# An antibody against a phage DNA-binding protein, swap by swap

A tyrosine on a loop of the target lay between the two chains of the starting antibody fragment, touched by both. The target was the single-stranded DNA-binding protein of Bacillus phage PZA. All structures and outcomes here were computed, and none was measured in an experiment.

Target sequence: MENTNIVKATFDTETLEGQIKIFNAQTGGGQSFKNLPDGTIIEATAIAQYKQVSDTYGDAKEETVTTIFAADGSLYSAISKTVAEAASDLIDLVTRHKLETFKVKVVQGTSSKGNVFFSLQLSL

Starting design: VH: QVQLQESGAGLVKPSETLSLTCGVAGGSISGYYWSWIRQPPGKGLEWIGEIDHSGSTNYNPSLKSRVTISVDTSKSQFSLKLSSVTAADTAVYYCARKPKNPYKLYPFGYWGQGTLVTVSS VL: DIQMTQSPSILSASVGDRVTITCRASQSIHDDLAWYQQKPGKAPTLVIYDADHLLSGVPSRFSGTESGTEFTLTISSLQPDDFATYYCQQYFSILPTFGQGTKLEIK

A model of the two together, with the target as the first chain:
Amino acid sequence: MENTNIVKATFDTETLEGQIKIFNAQTGGGQSFKNLPDGTIIEATAIAQYKQVSDTYGDAKEETVTTIFAADGSLYSAISKTVAEAASDLIDLVTRHKLETFKVKVVQGTSSKGNVFFSLQLSL
Amino acid sequence: QVQLQESGAGLVKPSETLSLTCGVAGGSISGYYWSWIRQPPGKGLEWIGEIDHSGSTNYNPSLKSRVTISVDTSKSQFSLKLSSVTAADTAVYYCARKPKNPYKLYPFGYWGQGTLVTVSS
Amino acid sequence: DIQMTQSPSILSASVGDRVTITCRASQSIHDDLAWYQQKPGKAPTLVIYDADHLLSGVPSRFSGTESGTEFTLTISSLQPDDFATYYCQQYFSILPTFGQGTKLEIK
Repeated sequence: MENTNIVKATFDTETLEGQIKIFNAQTGGGQSFKNLPDGTIIEATAIAQYKQVSDTYGDAKEETVTTIFAADGSLYSAISKTVAEAASDLIDLVTRHKLETFKVKVVQGTSSKGNVFFSLQLSL
Repeated sequence: QVQLQESGAGLVKPSETLSLTCGVAGGSISGYYWSWIRQPPGKGLEWIGEIDHSGSTNYNPSLKSRVTISVDTSKSQFSLKLSSVTAADTAVYYCARKPKNPYKLYPFGYWGQGTLVTVSS
Repeated sequence: DIQMTQSPSILSASVGDRVTITCRASQSIHDDLAWYQQKPGKAPTLVIYDADHLLSGVPSRFSGTESGTEFTLTISSLQPDDFATYYCQQYFSILPTFGQGTKLEIK
């Protein structure tokens, strides 16, 4: 199993169970965050960030994938800078407070420059 | 390296069906959407529709009632049929490829050379 | 439908000039924006995707930026090979749409 590209996760990525989670996220294909309405709540048990290299146009591009592991077994993924930044903060918070389950709110926001973006919030 | 080439009749009579084929060489059919895009002379680009290797299609709503796109994976070909054509359908027709990915949509990285189709009586 | 509006329609410039082409989306498209270059009688070629990512082999004088729903293609020092028509394209939705084009002409 190859987990050398993991950036962050809320679970131990060195265990067989953790490695299986990453493998399934990379190969199983989840739902895209783009298909979720603003304000959607995901009952989550884990979040992970990992690097993937794509060769979509004859050049290699390294991209950070963010995957939310839902309690119902669903996977929700995105390749988005704003999602990745929010997810990094959420992973730190979830890990520090040792949350086994948590609610993730998918938010469609507008930046001060008027850019619409997807981001993530914890919901209590 | 993937290469795409359009073929078909360059002249079509009004009310008839425009029919084009795109041959695909040098790459896998799966993992991509295969698209038709057209450009009227001196004008901009209009996406017509796309198909994946399983035959799943997406069409431009403005053209959907007249468009059929199909794929023949054994021949590495996909095709366009546009029914009930008028002079407004005169354009250069391109086939193109974009990556298929569950997390992200992509633009078109590989294009055929284009073929002019003229609709004229 | 997400409409893409380019400006200017025609841009006259000389070799060595810094040129800027603008594309505005009718709604937010995040960074799901591509730039294409098209020379007469040829298919479009992808130059930039994800608003600011240059494809391998594209000269570094090309750059892309975004602010809100406004996207900009900049050529920092125009070369003879750069005279062409440029199109933006959004791929935020399943229905991709293109700007109407900007013809970059030699002055």

Numbering runs sequentially along each chain rather than by an antibody scheme. Binder residues are marked VH or VL, and unmarked residues belong to the target. Each trial was made on the best design so far, called the template, and compared with it.

That tyrosine, Tyr57, was surrounded by VH Pro99, VH Tyr106 and VH Pro107 on one side and VL Leu46, VL Tyr49 and VL Leu55 on the other. The third VH binding loop, CDR-H3, also reached Glu63 and Ile79. The first VL loop, CDR-L1, lay along the strand carrying Val116, while CDR-L2 faced Asp59 and Lys61.

## CDR-H3 and the rim of the Tyr57 loop

Trial 1 changed VH tyrosine 103 to serine, and the variant was predicted to bind less tightly than the template. The tyrosine had rested against Val65, Ser77 and Ile79 and hydrogen-bonded to the backbone of Ala25. The variant could not be placed reliably on the target, but serine was probably too small to cover that surface.

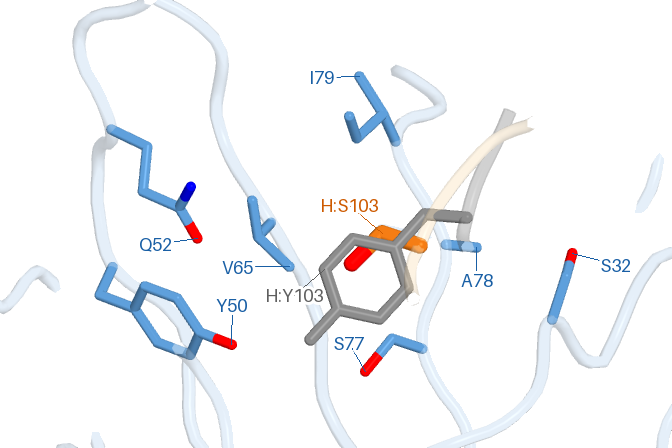
VH tyrosine 103 to serine, with the old side chain gray, the new one orange, and target residues including Val65, Ser77 and Ile79 blue. Here and below, any dashes link polar atoms that lie close in one sampled model; the text follows the consensus of the predictions, so the two can differ.

In trial 2, with VH phenylalanine 108 changed to glutamine and VL serine 56 to histidine, the binder's hold was expected to stay about the same. VH Phe108 had made no lasting target contact, and VL Ser56 had touched Asp59. The variant's pose was uncertain, so this was weak evidence that either position was tolerant.

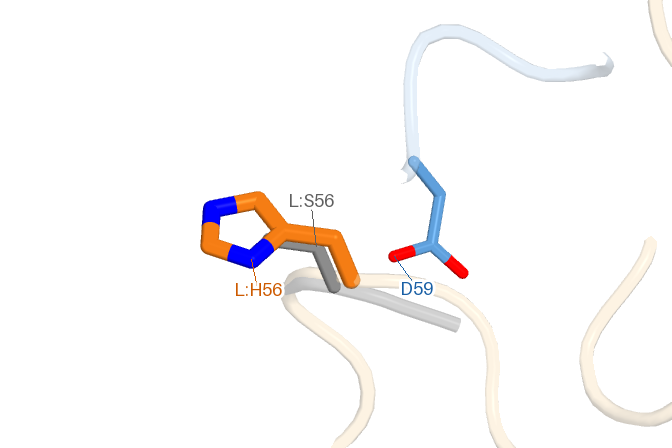
VL serine 56 to histidine, beside the target's Asp59.

When the binder carried VH tyrosine 106 to leucine in trial 3, its computed affinity held steady. The ring had lain against Thr56 and Tyr57, which leucine only grazed. Contacts moved elsewhere too: VH Tyr103 gained a backbone hydrogen bond to Ser32, while CDR-L1 lost some contact with Val116. The ring's packing was apparently dispensable or compensated, and the starting design remained the template.

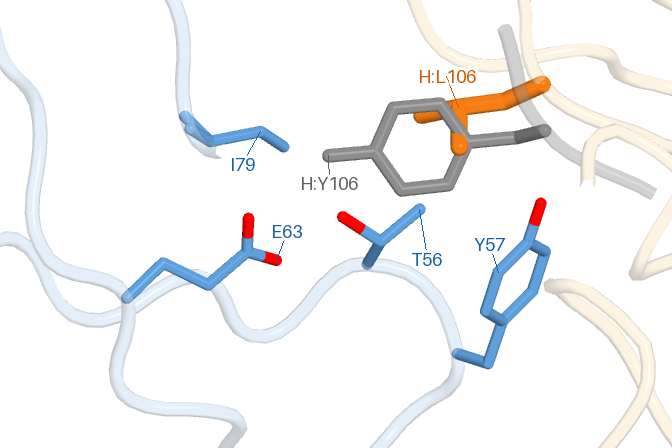
VH tyrosine 106 to leucine, with the target's Thr56, Tyr57, Glu63 and Ile79.

## CDR-L1

Trial 4, VL histidine 30 to aspartate, gave a large gain in predicted affinity. Histidine had lain along Val116, Phe117 and Phe118, bonding to the Val116 backbone. Aspartate engaged a different patch, hydrogen-bonding to Ser80 and Thr82 and to the backbone of Lys81 and Thr82. VH Tyr103 also gained packing on Ser32 and Ala78 and a backbone pairing with Ile79.

Ser80 leads into a helix, and the first turn of a helix exposes backbone NH groups that lack partners. A short, negatively charged side chain can cap them while accepting bonds from nearby hydroxyls, which probably explained the gain. This variant became the template.

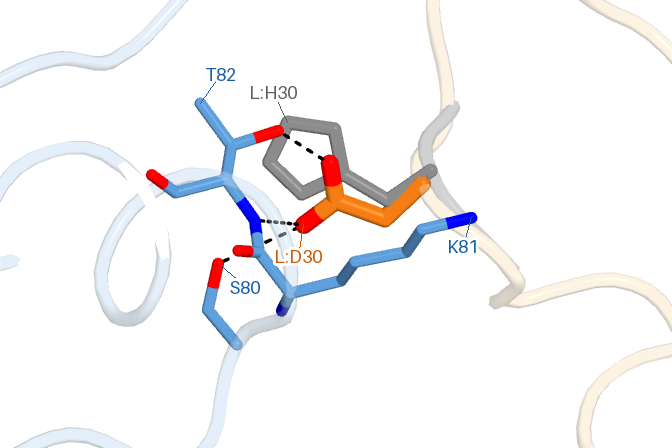
VL histidine 30 to aspartate at the target's Ser80, Lys81 and Thr82, with the old binder laid onto the new pose.

## Around Lys61, Glu63 and Tyr57

Trial 5 combined VH lysine 104 to arginine with VL histidine 53 to tyrosine, and was predicted to bind slightly more tightly. Arginine did as lysine had done, forming a salt bridge with Glu63 and leaning on Ile79 near the like charge of Lys61. VL Tyr53 kept the contact with Lys61 and traded a hydrogen bond to Asp59 for packing against it. The trial could not separate the swaps, and both were carried forward.

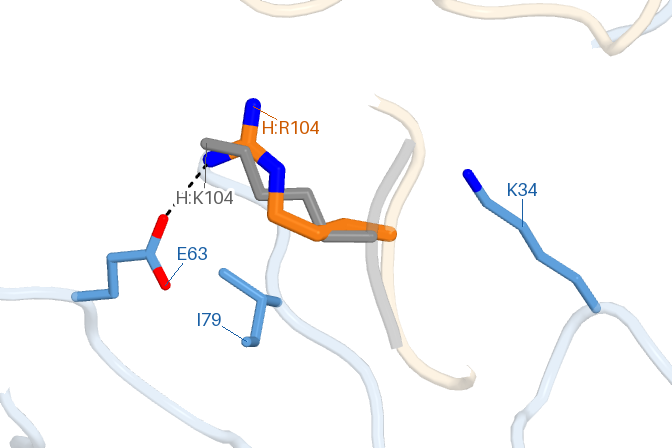
VH lysine 104 to arginine, with the target's Lys34, Glu63 and Ile79.

With VH proline 107 to glycine and VL aspartate 30 to histidine in trial 6, the modelled hold loosened greatly. Glycine kept the backbone hydrogen bond to Tyr57 but lost the proline's packing, and VH Pro99 came away from Thr56 and Tyr57. Histidine merely brushed the helix that aspartate had capped. Both regions suffered, so neither swap could take all the blame, and neither was kept.

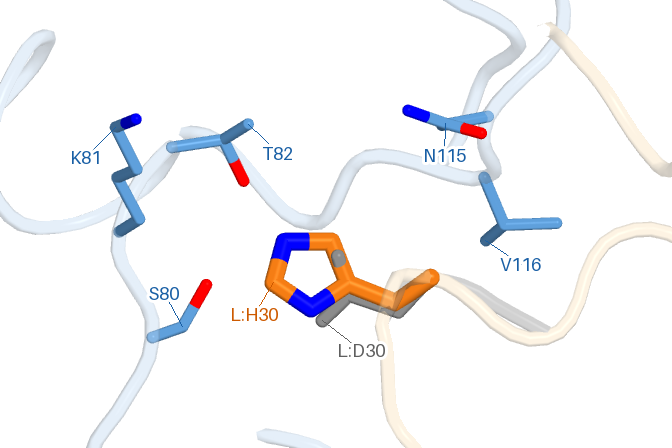
VL aspartate 30 to histidine near the target's Ser80, Lys81, Thr82 and Val116, with the old binder laid onto the new pose.

When trial 7 introduced VH tyrosine 106 to leucine and VL tyrosine 53 to histidine, predicted affinity fell slightly. In this template VH Tyr106 had bonded to Glu63 as well as touching Thr56 and Tyr57. Leucine gave up that bond and most of the packing, and VH Arg104 lost its salt bridge, although VL His53 recovered the bond to Asp59. Since leucine had been neutral in trial 3, the cost might have come from losing VL Tyr53 or from the leucine's altered surroundings. The template stood.

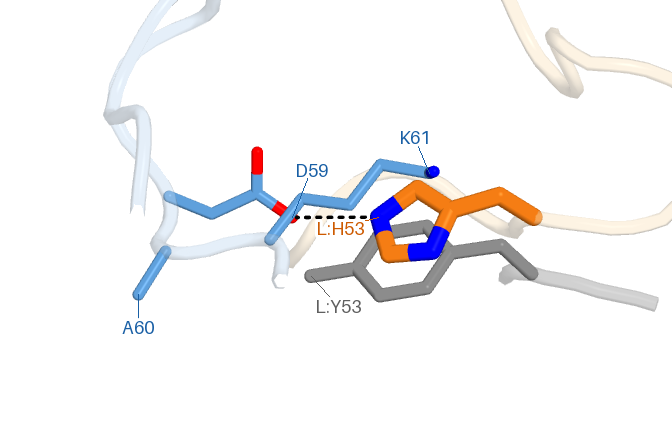
VL tyrosine 53 to histidine, beside the target's Asp59, Ala60 and Lys61.

## The middle of CDR-H3

Trial 8, VH proline 102 to lysine, left computed affinity essentially unchanged. Lysine kept the backbone bond to Ser32 and reached the backbone of Gly28 and Gly30. Elsewhere VL Asp32 gained a salt bridge with Lys34, but VH Tyr106 lost its bond to Glu63 and VL Glu66 its bridge to Lys81. Gains and losses may have cancelled, and the template was retained.

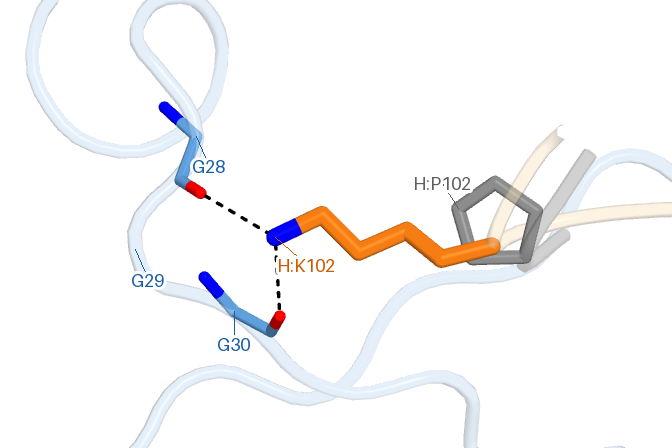
VH proline 102 to lysine, beside the target's Gly28, Gly29 and Gly30.

The variant of trial 9, VH arginine 104 to serine with VH tyrosine 106 to asparagine, was predicted to bind far less tightly and was dropped. Both original side chains had engaged Glu63, and between them they had covered Ile79, Thr56 and Tyr57. No dependable pose emerged, but the short polar replacements probably lacked the necessary reach and bulk, as well as the positive charge.

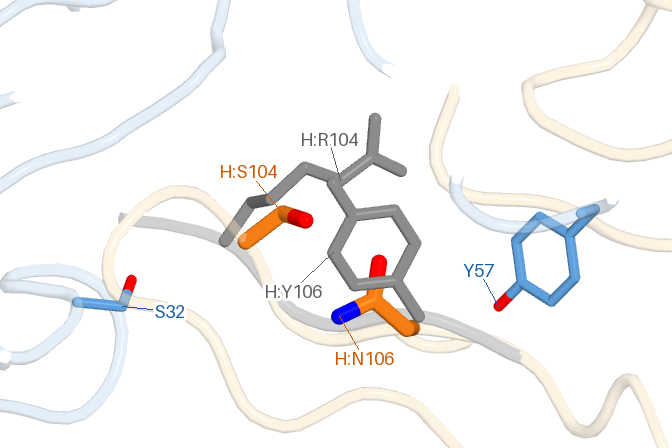
VH arginine 104 to serine and VH tyrosine 106 to asparagine near the target's Ser32 and Tyr57, with the old binder laid onto the new pose.

Given VH leucine 105 to glutamine and VL aspartate 31 to tryptophan in trial 10, the hold was expected to remain much as it was. Leucine had only skimmed Lys34, and glutamine found no steady partner. Tryptophan lay against Lys81 as aspartate had, suggesting that a negative charge was not essential there. The pose shifted without evident benefit, and neither swap was kept.

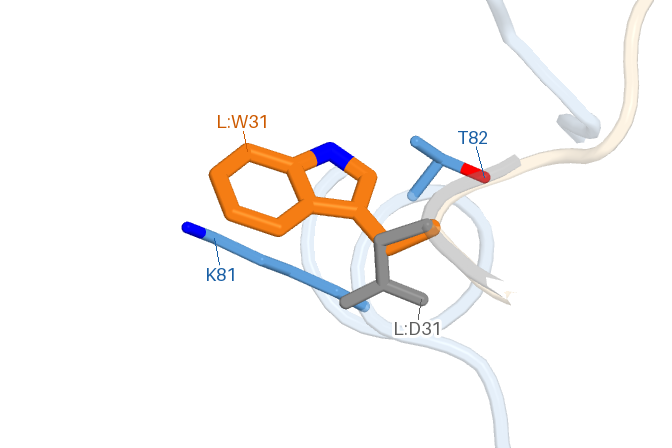
VL aspartate 31 to tryptophan at the target's Lys81 and Thr82, with the old binder laid onto the new pose.

When the binder carried VH lysine 100 to leucine and VH arginine 104 to lysine in trial 11, modelled affinity stayed level. Neither residue at VH 100 made steady contact with the target, and VH Lys104 reproduced the arginine's contacts with Glu63 and Ile79. Either long, positive side chain seemed to serve, hinting that the small gain in trial 5 owed more to VL Tyr53. The template was unchanged.

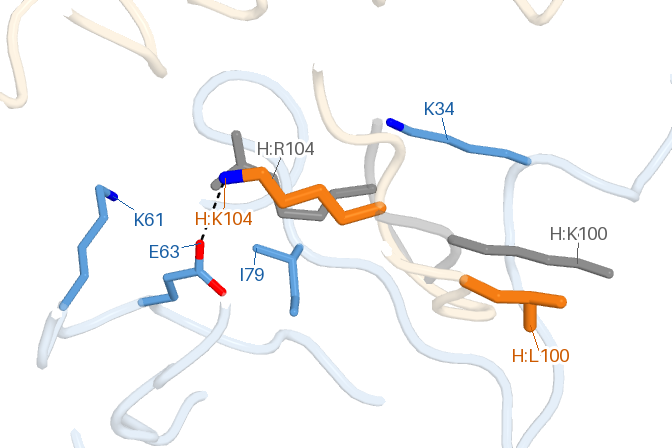
VH arginine 104 to lysine and VH lysine 100 to leucine, with the target's Lys34, Lys61, Glu63 and Ile79.

## The VL loops and their CDR-H3 neighbours

Trial 12, VL leucine 54 to glutamine with VL leucine 55 to asparagine, brought no real change in predicted affinity. In the template both leucines had been at the fringe of the interface, just reaching Asp59 and, for VL Leu55, Tyr57. Glutamine made no steady contact and asparagine grazed Tyr57, so there was probably little to lose. New hydrogen bonds from the start of VL to Lys113 brought no evident advantage, and the swaps were set aside.

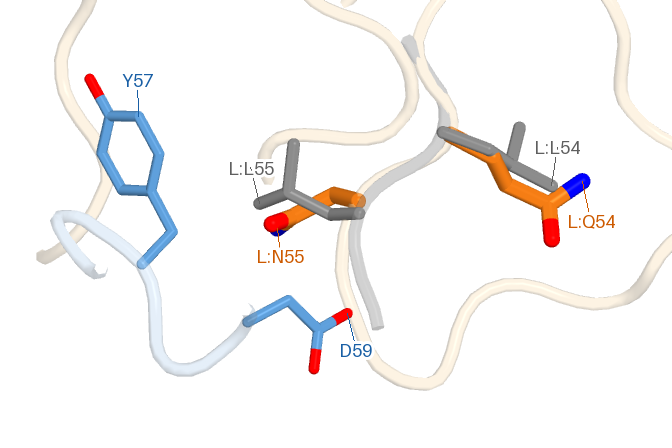
VL leucine 54 to glutamine and VL leucine 55 to asparagine, near the target's Tyr57 and Asp59.

With VH arginine 104 to serine and VL aspartate 30 to arginine in trial 13, the predicted hold weakened sharply. The swaps removed both the salt-bridge partner of Glu63 and the helix cap. Arginine is a poor match for backbone NH groups and might also have been repelled by Lys81. Without a trustworthy pose this remained an inference, and the pair was discarded.

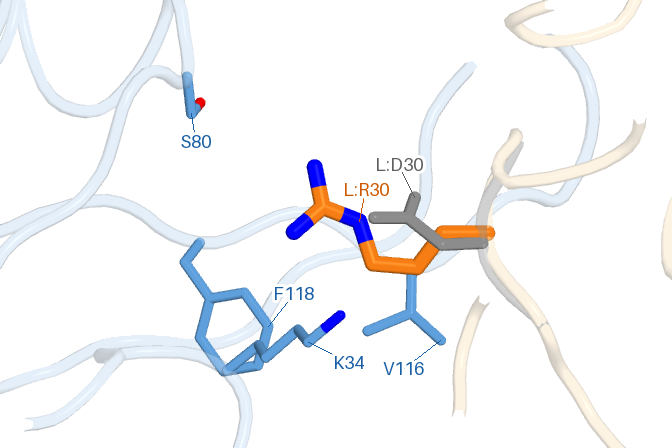
VL aspartate 30 to arginine near the target's Lys34, Ser80, Val116 and Phe118, with the old binder laid onto the new pose.

When trial 14 brought in VL aspartate 31 to tyrosine and VL serine 56 to lysine, computed affinity held steady. Tyrosine rested on Lys81, as aspartate and tryptophan had. Lysine added packing on Asp59 and kept the hydrogen bond to it, which came from the binder's backbone and so presumably needed no particular side chain. VL Asp32 gained a bridge to Lys34 while VL Glu66 lost its bridge to Lys81. Neither swap was adopted.

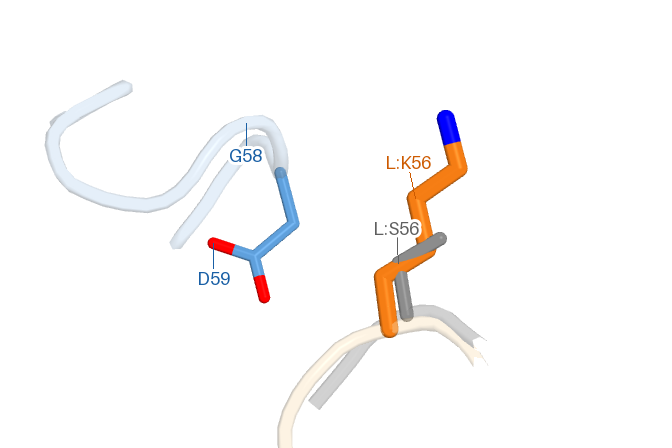
VL serine 56 to lysine, beside the target's Gly58 and Asp59.

Trial 15, VH phenylalanine 108 to methionine with VL aspartate 30 to histidine, gave a loss in predicted affinity and was not kept. VH 108 had no steady target contact before or after. In a shifted pose, histidine bonded to Ser80 and touched Lys34, Thr82 and Val116, but the bonds to the helix backbone were gone. The missing cap was the likelier cause, given trial 4, though an indirect effect of methionine could not be excluded.

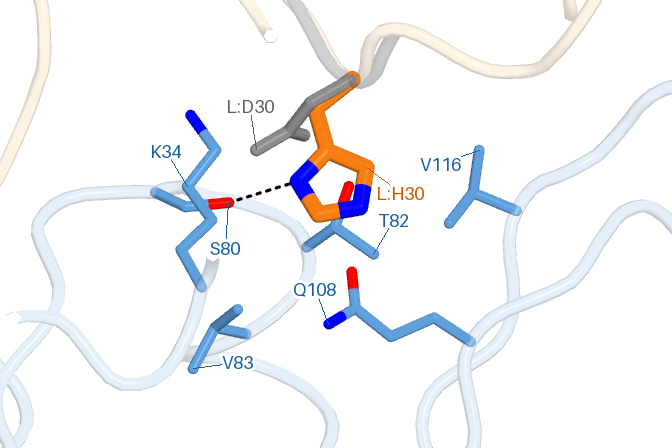
VL aspartate 30 to histidine near the target's Lys34, Ser80, Thr82 and Val116, with the old binder laid onto the new pose.

Trial 16 paired VH proline 102 to lysine with VL aspartate 32 to glutamate, and the variant was predicted to bind more tightly than the template. Lysine again reached the backbone of Gly28 and Gly30. VL Asp32 had lacked a steady partner in the template, whereas the longer glutamate formed a salt bridge with Lys34.

Because the lysine alone had been neutral in trial 8, glutamate made the difference, either by itself or together with it. Aspartate had also reached Lys34 in trials 8 and 14, but other contacts were lost each time. The extra length perhaps allowed the bridge without that sacrifice. Both swaps were kept.

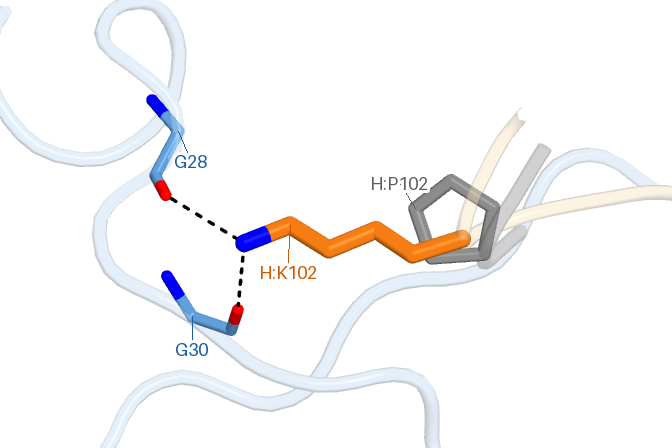
VH proline 102 to lysine, beside the target's Gly28 and Gly30.

## The whole interface

The design from trial 16 was the best overall, with a confidently modelled interface and predicted binding far stronger than at the start. It carried VH proline 102 to lysine, VH lysine 104 to arginine, VL histidine 30 to aspartate, VL aspartate 32 to glutamate and VL histidine 53 to tyrosine.

Final design: VH: QVQLQESGAGLVKPSETLSLTCGVAGGSISGYYWSWIRQPPGKGLEWIGEIDHSGSTNYNPSLKSRVTISVDTSKSQFSLKLSSVTAADTAVYYCARKPKNKYRLYPFGYWGQGTLVTVSS VL: DIQMTQSPSILSASVGDRVTITCRASQSIDDELAWYQQKPGKAPTLVIYDADYLLSGVPSRFSGTESGTEFTLTISSLQPDDFATYYCQQYFSILPTFGQGTKLEIK

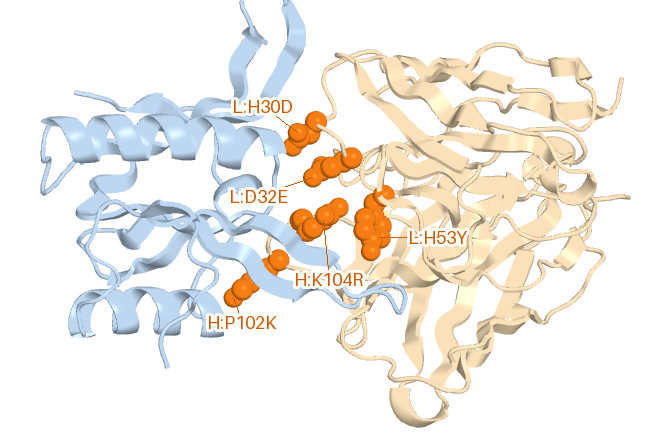
The final complex, with the target pale blue, the binder pale orange and the side chains that differ from the start as orange spheres.

Above all, the predictions favored aspartate at VL 30, capping the target helix that begins after Ser80. In CDR-H3 they favored a large ring at VH 103 against Ser77 and Ile79, and a long positive side chain at VH 104 facing Glu63. Glutamate at VL 32, opposite Lys34, helped in the company of VH Lys102, and tyrosine at VL 53 may have added a little. The favored designs also kept Tyr57 enclosed by VH Pro99, VH Tyr106, VH Pro107 and VL Tyr49, although leucine was tolerated at VH 106 in the starting design.

The predictions argued against histidine at VL 30 and serine at VH 103. On the less direct evidence of paired swaps, they also disfavored arginine at VL 30 and small side chains at VH 104, VH 106 and VH 107. Swaps at VH 100, VH 105, VL 31 and VL 54 to 56 made little computed difference. The clearest predicted gains came where a side chain's length and charge matched a particular group on the target.